Our starting design is a 126-residue nanobody, modelled against an SLH domain-containing protein from a Caldisericales bacterium. It sits with its CDR2 loop against the target's helices and its CDR3 reaching toward a neighbouring loop. All the structures and binding effects that follow come from computation, and none has been measured.

The target sequence is: MTYLEAAKAKLNYPLTDNAFTLALTDRGLTASADYSNCSAFQLAYADTIMTLIHSPNVSEGGYSISMSERDNLLKLAQGIYEANGASSPMPKPTAKFVQRW

The starting nanobody is: EVQLVESGGGLVQPGGSLRLSCAASGRTFSIGSMAWFRQAPGQEREFVAGILLNYDFDLYADSVRGRFTNSRDNSKNTLYLQMNSLRAEDTAVYYCAASRSDSFRGLRRPGAMDYWGQGTLVTVSS

Residues are numbered straight along each chain, with no antibody numbering scheme. In the nanobody's CDR2, Y55 rests on target Y45, L76 and I80, a largely hydrophobic patch. Beside it, F57 lies across target N72, K75 and L76, while L52 touches target L76 and L59 touches target N72.

In CDR3, D102 forms a salt bridge with target K10. F104 makes a backbone-to-backbone hydrogen bond with that same lysine and leans on target E69, N72 and L73. R105 hydrogen-bonds to the backbone of target N12 and lies against target N12, Y13 and Y63, and R108 pairs with target E69. In the framework, R65 sits near another positive charge, target K75.

Each variant changes the nanobody and is compared with the best design so far, which we call the template.

We begin with Y55H, S103D and F104Y together, and predicted binding is reduced. In the template, Y55 and F104 both lie against hydrophobic target side chains, while S103 only grazes target A9, K10 and N12. The variant has no reliable placement, so we cannot read its contacts. All three changes add polarity, which may be costly on this surface, but we cannot single one out.

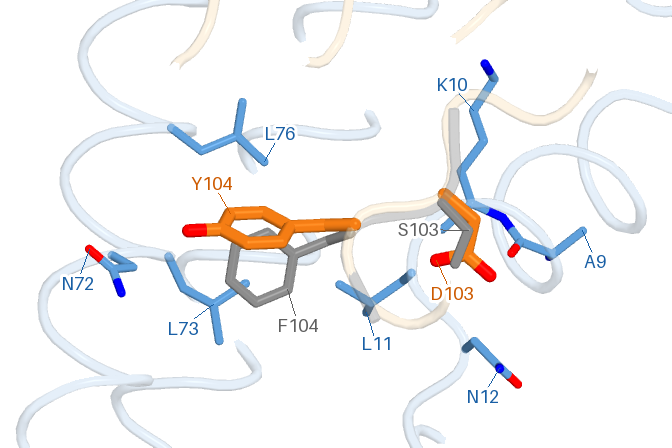
F104Y and S103D are laid onto the template's pose near target K10, N12, N72 and L73, with old side chains in gray, new ones in orange and target residues in blue. These views use one predicted model apiece and draw its polar contacts as dashes; a bond that most other predictions lack is treated as absent in the text.

Next come G32L and S33T in CDR1, with R108N in CDR3. The modelled interaction gets stronger. Neither CDR1 position holds a lasting contact with the target, before or after. N108 gives up the arginine's salt bridge to target E69, and the nanobody's F104 also loses touch with that glutamate. The contacts do not explain the gain, although they do suggest that this salt bridge is dispensable. All three changes enter the template.

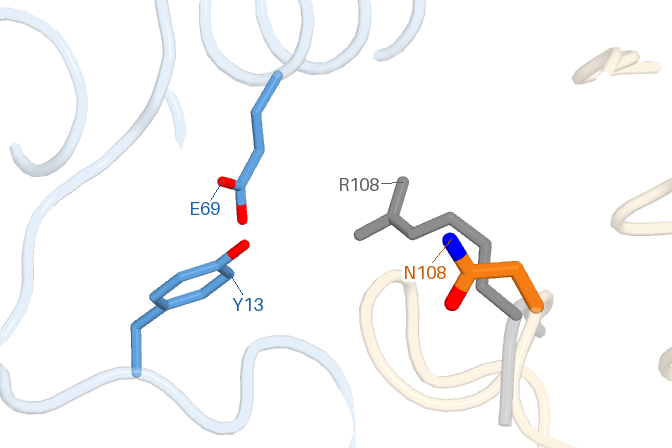
R108N is shown with target Y13 and E69.

Now take F57Y alone, which is predicted to bind far more weakly. The phenylalanine lies over target N72, K75 and L76, and with tyrosine there the nanobody finds no dependable position. The only addition is a hydroxyl group. A reasonable inference is that this site is fitted closely to a plain phenyl ring, with little room or no suitable partner for a polar tip.

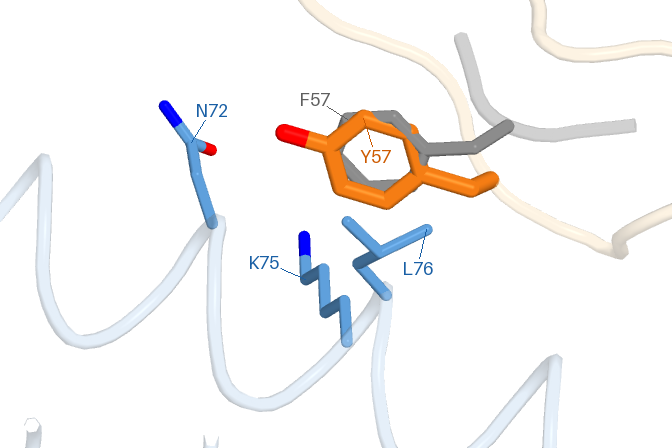
F57Y is shown beside target N72, K75 and L76.

With R105V, predicted binding is sharply reduced. The template's arginine lies along target N12 and Y13 and hydrogen-bonds to the N12 backbone. Valine is short and branched, and its side chain cannot donate a hydrogen bond. The modelled complex becomes uncertain, suggesting that the arginine's reach and polar end help secure CDR3 to this target loop.

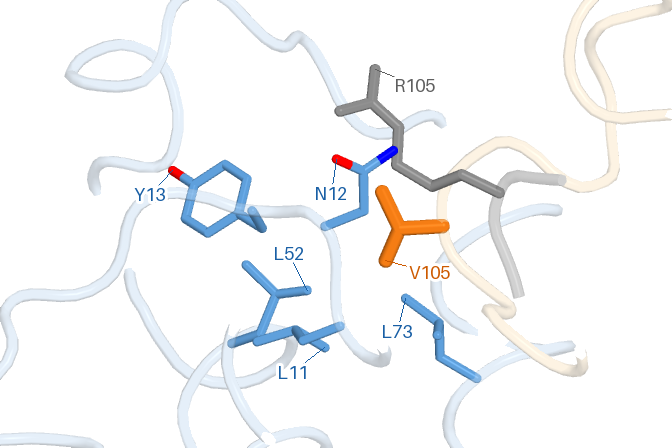
R105V is shown with target L11, N12, Y13 and L73.

The combination of I31F, R100E and R105L is computed to be strongly unfavorable. Of the original residues, I31 and R100 have no persistent contact with the target, whereas R105 holds the loop at target N12 and Y13. No trustworthy arrangement emerges for the variant. Leucine, like valine, lacks the arginine's hydrogen-bonding group, so it is the natural suspect, though the other two changes may contribute.

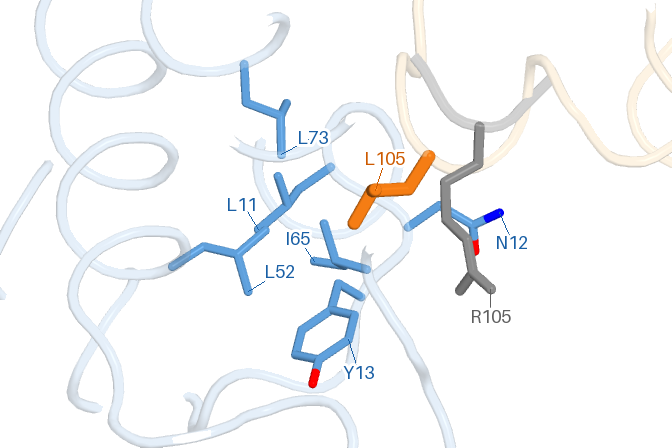
R105L is shown among target L11, N12, Y13, I65 and L73.

We turn to Y55F, and this variant is expected to be a much stronger binder. In the template, the tyrosine touches target Q42, Y45, L76 and I80. Phenylalanine keeps all of these and also meets target K10. Burying a hydroxyl costs energy unless a good hydrogen bond replaces the water it loses, so removing it probably lets the ring settle more comfortably into this hydrophobic patch. F55 is carried forward.

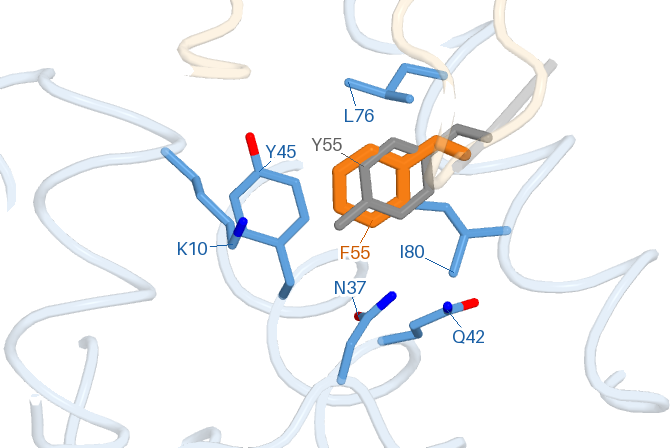
Y55F is shown with target K10, Q42, Y45, L76 and I80.

Put F55I, F57L and R105K together, and the modelled interaction gets much weaker. The two template rings cover the helical surface around target L76, and R105, in the current template, hydrogen-bonds to target Y63 as well as the N12 backbone. The variant cannot be placed with any assurance. These substitutions look conservative, but isoleucine and leucine lack a broad, flat face, and lysine offers fewer hydrogen bonds than arginine. Any of those differences could matter.

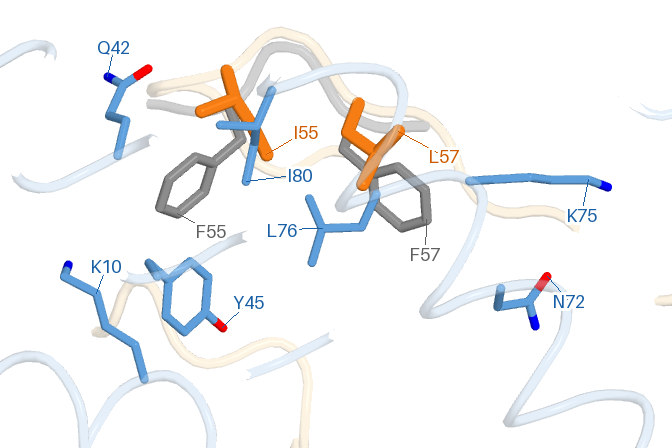
F55I and F57L are laid onto the template's pose near target Y45, N72, K75, L76 and I80.

Within CDR3, the set D102L, S103T and F104L is predicted to bind far more weakly. D102 supplies the salt bridge to target K10, S103 skims the surface, and F104 now nestles against target Y13, N72, L73 and L76. The variant's position is unresolved. Leucine at 102 cannot pair with a charge, and leucine at 104 could keep the backbone hydrogen bond but would fill less space. Threonine also adds a branch at 103, and we cannot separate these effects.

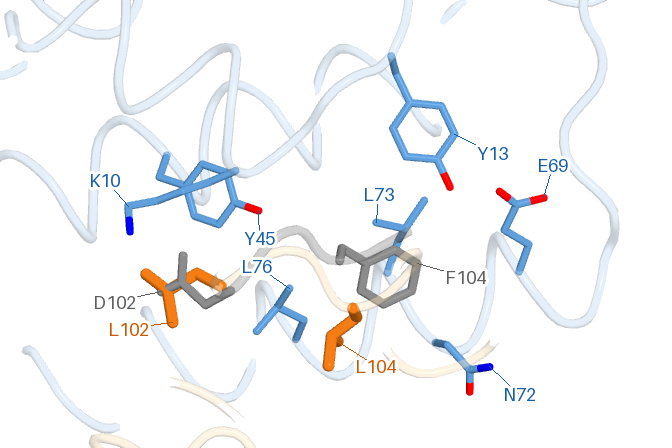
F104L and D102L are laid onto the template's pose with target K10, Y13, N72, L73 and L76.

The next variant combines F55I and F57L with S103K, and predicted binding falls steeply. Again there is no credible bound arrangement. This time R105 is intact, so keeping it is not enough to make up for these changes. Losing both rings around target L76 is a plausible cause, but so is placing a long, positive side chain at 103, close to target K10.

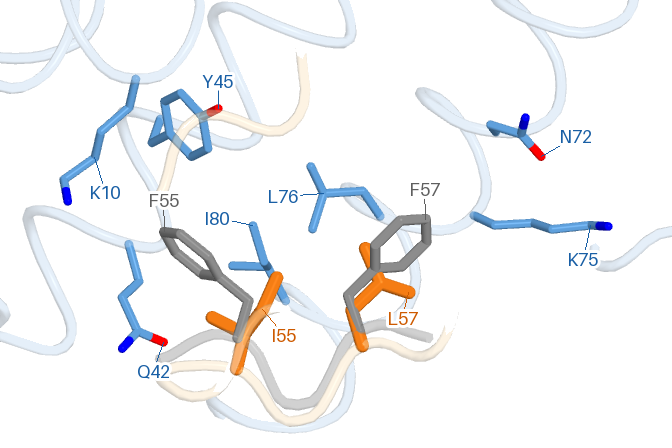
F55I and F57L are overlaid on the template's pose beside target K10, Q42, Y45, K75 and L76.

Here is S103D by itself, and it is computed to be highly unfavorable. Serine makes only glancing contact with target A9, K10 and N12, and one might imagine an aspartate pairing with the lysine. Instead, the model no longer settles on a position for the nanobody. Aspartate, threonine and lysine are all larger than serine, and each appears only in variants with reduced predicted binding. Perhaps space is tight here, or serine supports the loop shape that presents D102 and F104.

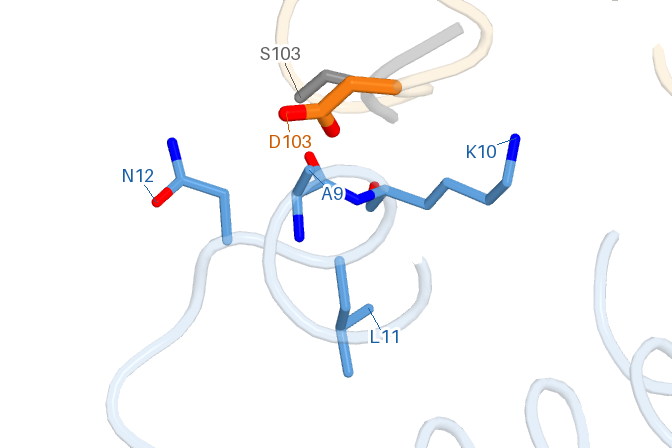
S103D is laid onto the template's pose next to target A9, K10, L11 and N12.

F57R gives us a variant expected to be a far weaker binder. It replaces the ring lying on target N72, K75 and L76 with a flexible, charged chain, and the placement becomes unreliable. Repulsion from target K75 may play a part. Since neutral tyrosine also fares badly here, the broader inference is that the site favors the shape and nonpolar character of phenylalanine.

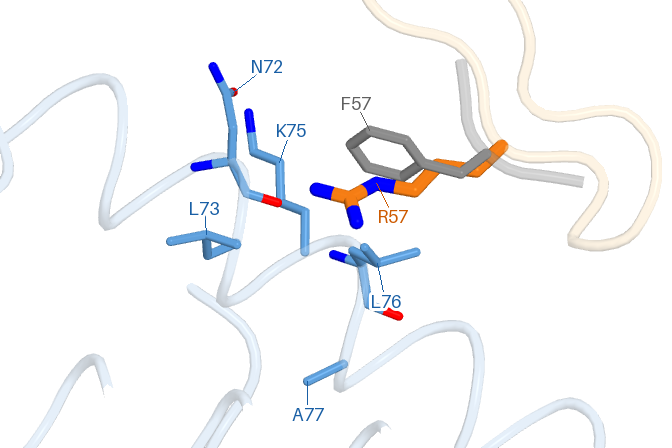
F57R is laid onto the template's pose among target N72, L73, K75 and L76.

With N54K, F55D and R105L, the modelled interaction is greatly weakened. N54 only brushes target N37 and Q42, but F55 and R105 are both well engaged in the template. Aspartate would bring a charge to the patch around target Y45, L76 and I80, and leucine would give up the hydrogen bonds to target N12 and Y63. No convincing complex forms in the model, and either loss could account for that.

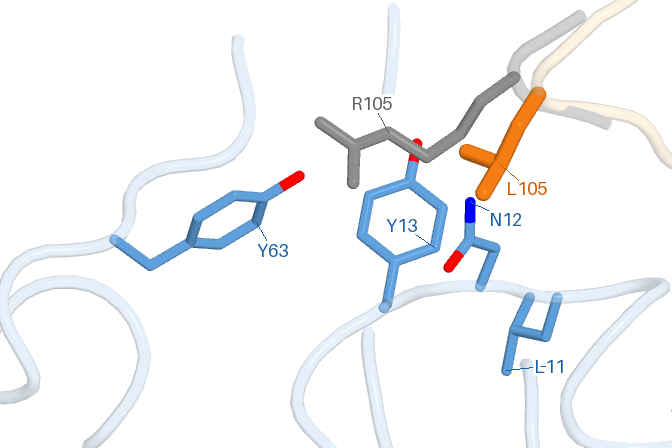
R105L is laid onto the template's pose with target L11, N12, Y13 and Y63.

Further along CDR3, R109L leaves predicted binding essentially unchanged. Neither the arginine nor the leucine keeps up a contact with the target, which fits the indifference to charge at this position. The template retains R109.

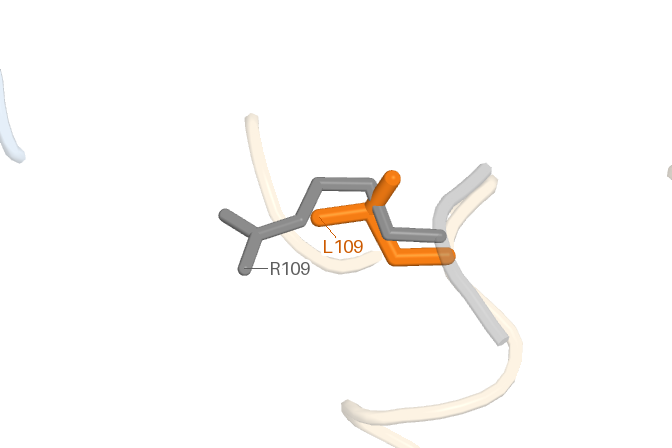
R109L is shown with no target residue close enough to draw.

Back in CDR2, we have D58N, and predicted binding is improved. Neither side chain makes a consistent contact with the target, so the contacts give no explanation. The change removes a negative charge between the nanobody's F57 and L59, and it might influence how those neighbours are presented, but that is conjecture. N58 joins the template.

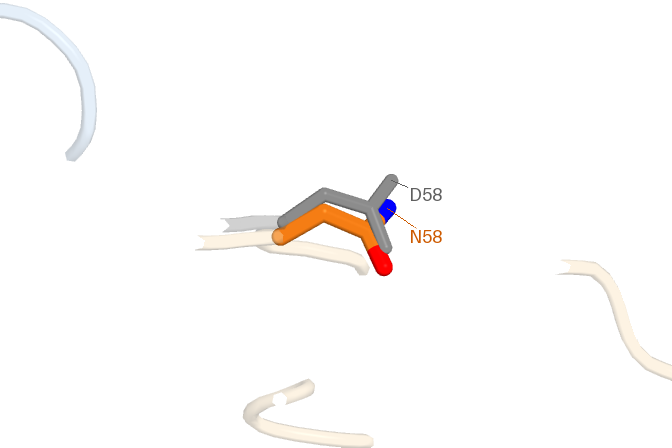
D58N is shown, with no target residue within drawing range.

For N54E, predicted binding stays about the same. Where asparagine lightly touches target N37 and Q42, glutamate forms a salt bridge with target K10, hydrogen-bonds to target Y35 and rests against target N37. However, the nanobody shifts, and its R105 stops lying against target N12. The new interactions may be offset by that adjustment, or by the cost of taking a charged group out of water. We keep N54.

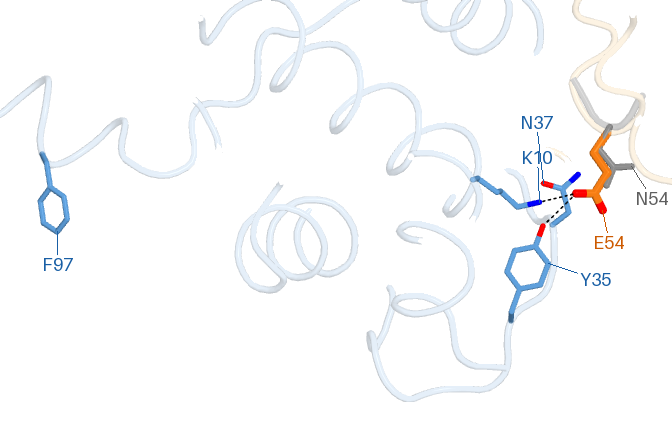
N54E is shown with target K10, Y35, N37 and F97.

Combining N54E, R100E and R109L is computed to be roughly neutral. E54 again engages target K10, Y35 and N37, now with a backbone hydrogen bond to N37 as well, and again the nanobody shifts. Positions 100 and 109 have no stable target contact in either form, and the template stays as it is. That R100E is tolerated here also makes it a less likely cause of the earlier drop with I31F and R105L.

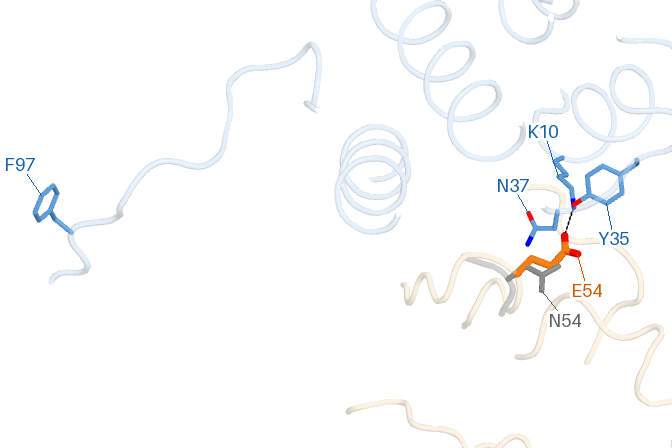
N54E, from the combined variant, is shown beside target K10, Y35, N37 and F97.

The best design overall therefore carries G32L, S33T, Y55F, D58N and R108N. It is predicted to bind far more tightly than the start, and its interface is modelled with confidence. In that model, the nanobody's M34, L53, R72 and N77 also gather against target W101, although no variant tests those positions.

The final sequence is: EVQLVESGGGLVQPGGSLRLSCAASGRTFSILTMAWFRQAPGQEREFVAGILLNFDFNLYADSVRGRFTNSRDNSKNTLYLQMNSLRAEDTAVYYCAASRSDSFRGLNRPGAMDYWGQGTLVTVSS

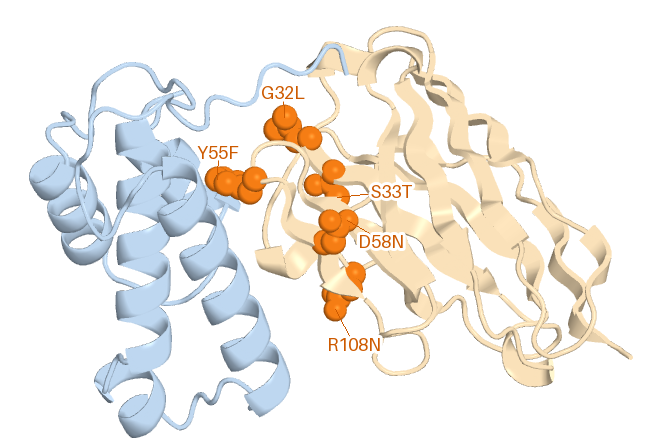
The whole final complex is shown with the target in pale blue, the nanobody in pale orange and the side chains that differ from the start as orange spheres.

So what does this target want? On the helical surface around target L76, the predictions favor plain aromatic rings. The nanobody's F55 covers target Y45, L76 and I80, and its F57 lies on target K75 and L76, with L52 and L59 alongside. Phenylalanine is preferred to tyrosine at both 55 and 57, and variants carrying charged or aliphatic replacements fare poorly.

In CDR3, the predictions favor a small serine at 103 and an arginine at 105 that can reach and hydrogen-bond to target N12 and Y63. They also support keeping the acidic D102 against target K10 and the F104 ring against target Y13, L73 and L76, though those two are only ever changed in combination.

Away from this core there is more freedom: positions 100 and 109 tolerate a change of charge, and the neutral asparagine is favored at 58. Extra salt bridges bring no assured benefit, since gaining one at 54 leaves predicted binding level and the one at 108 can be given up. Above all, the predictions argue against putting polar groups on the rings at 55 and 57, placing an aspartate at 103, or trading the arginine at 105 for a short hydrophobic side chain.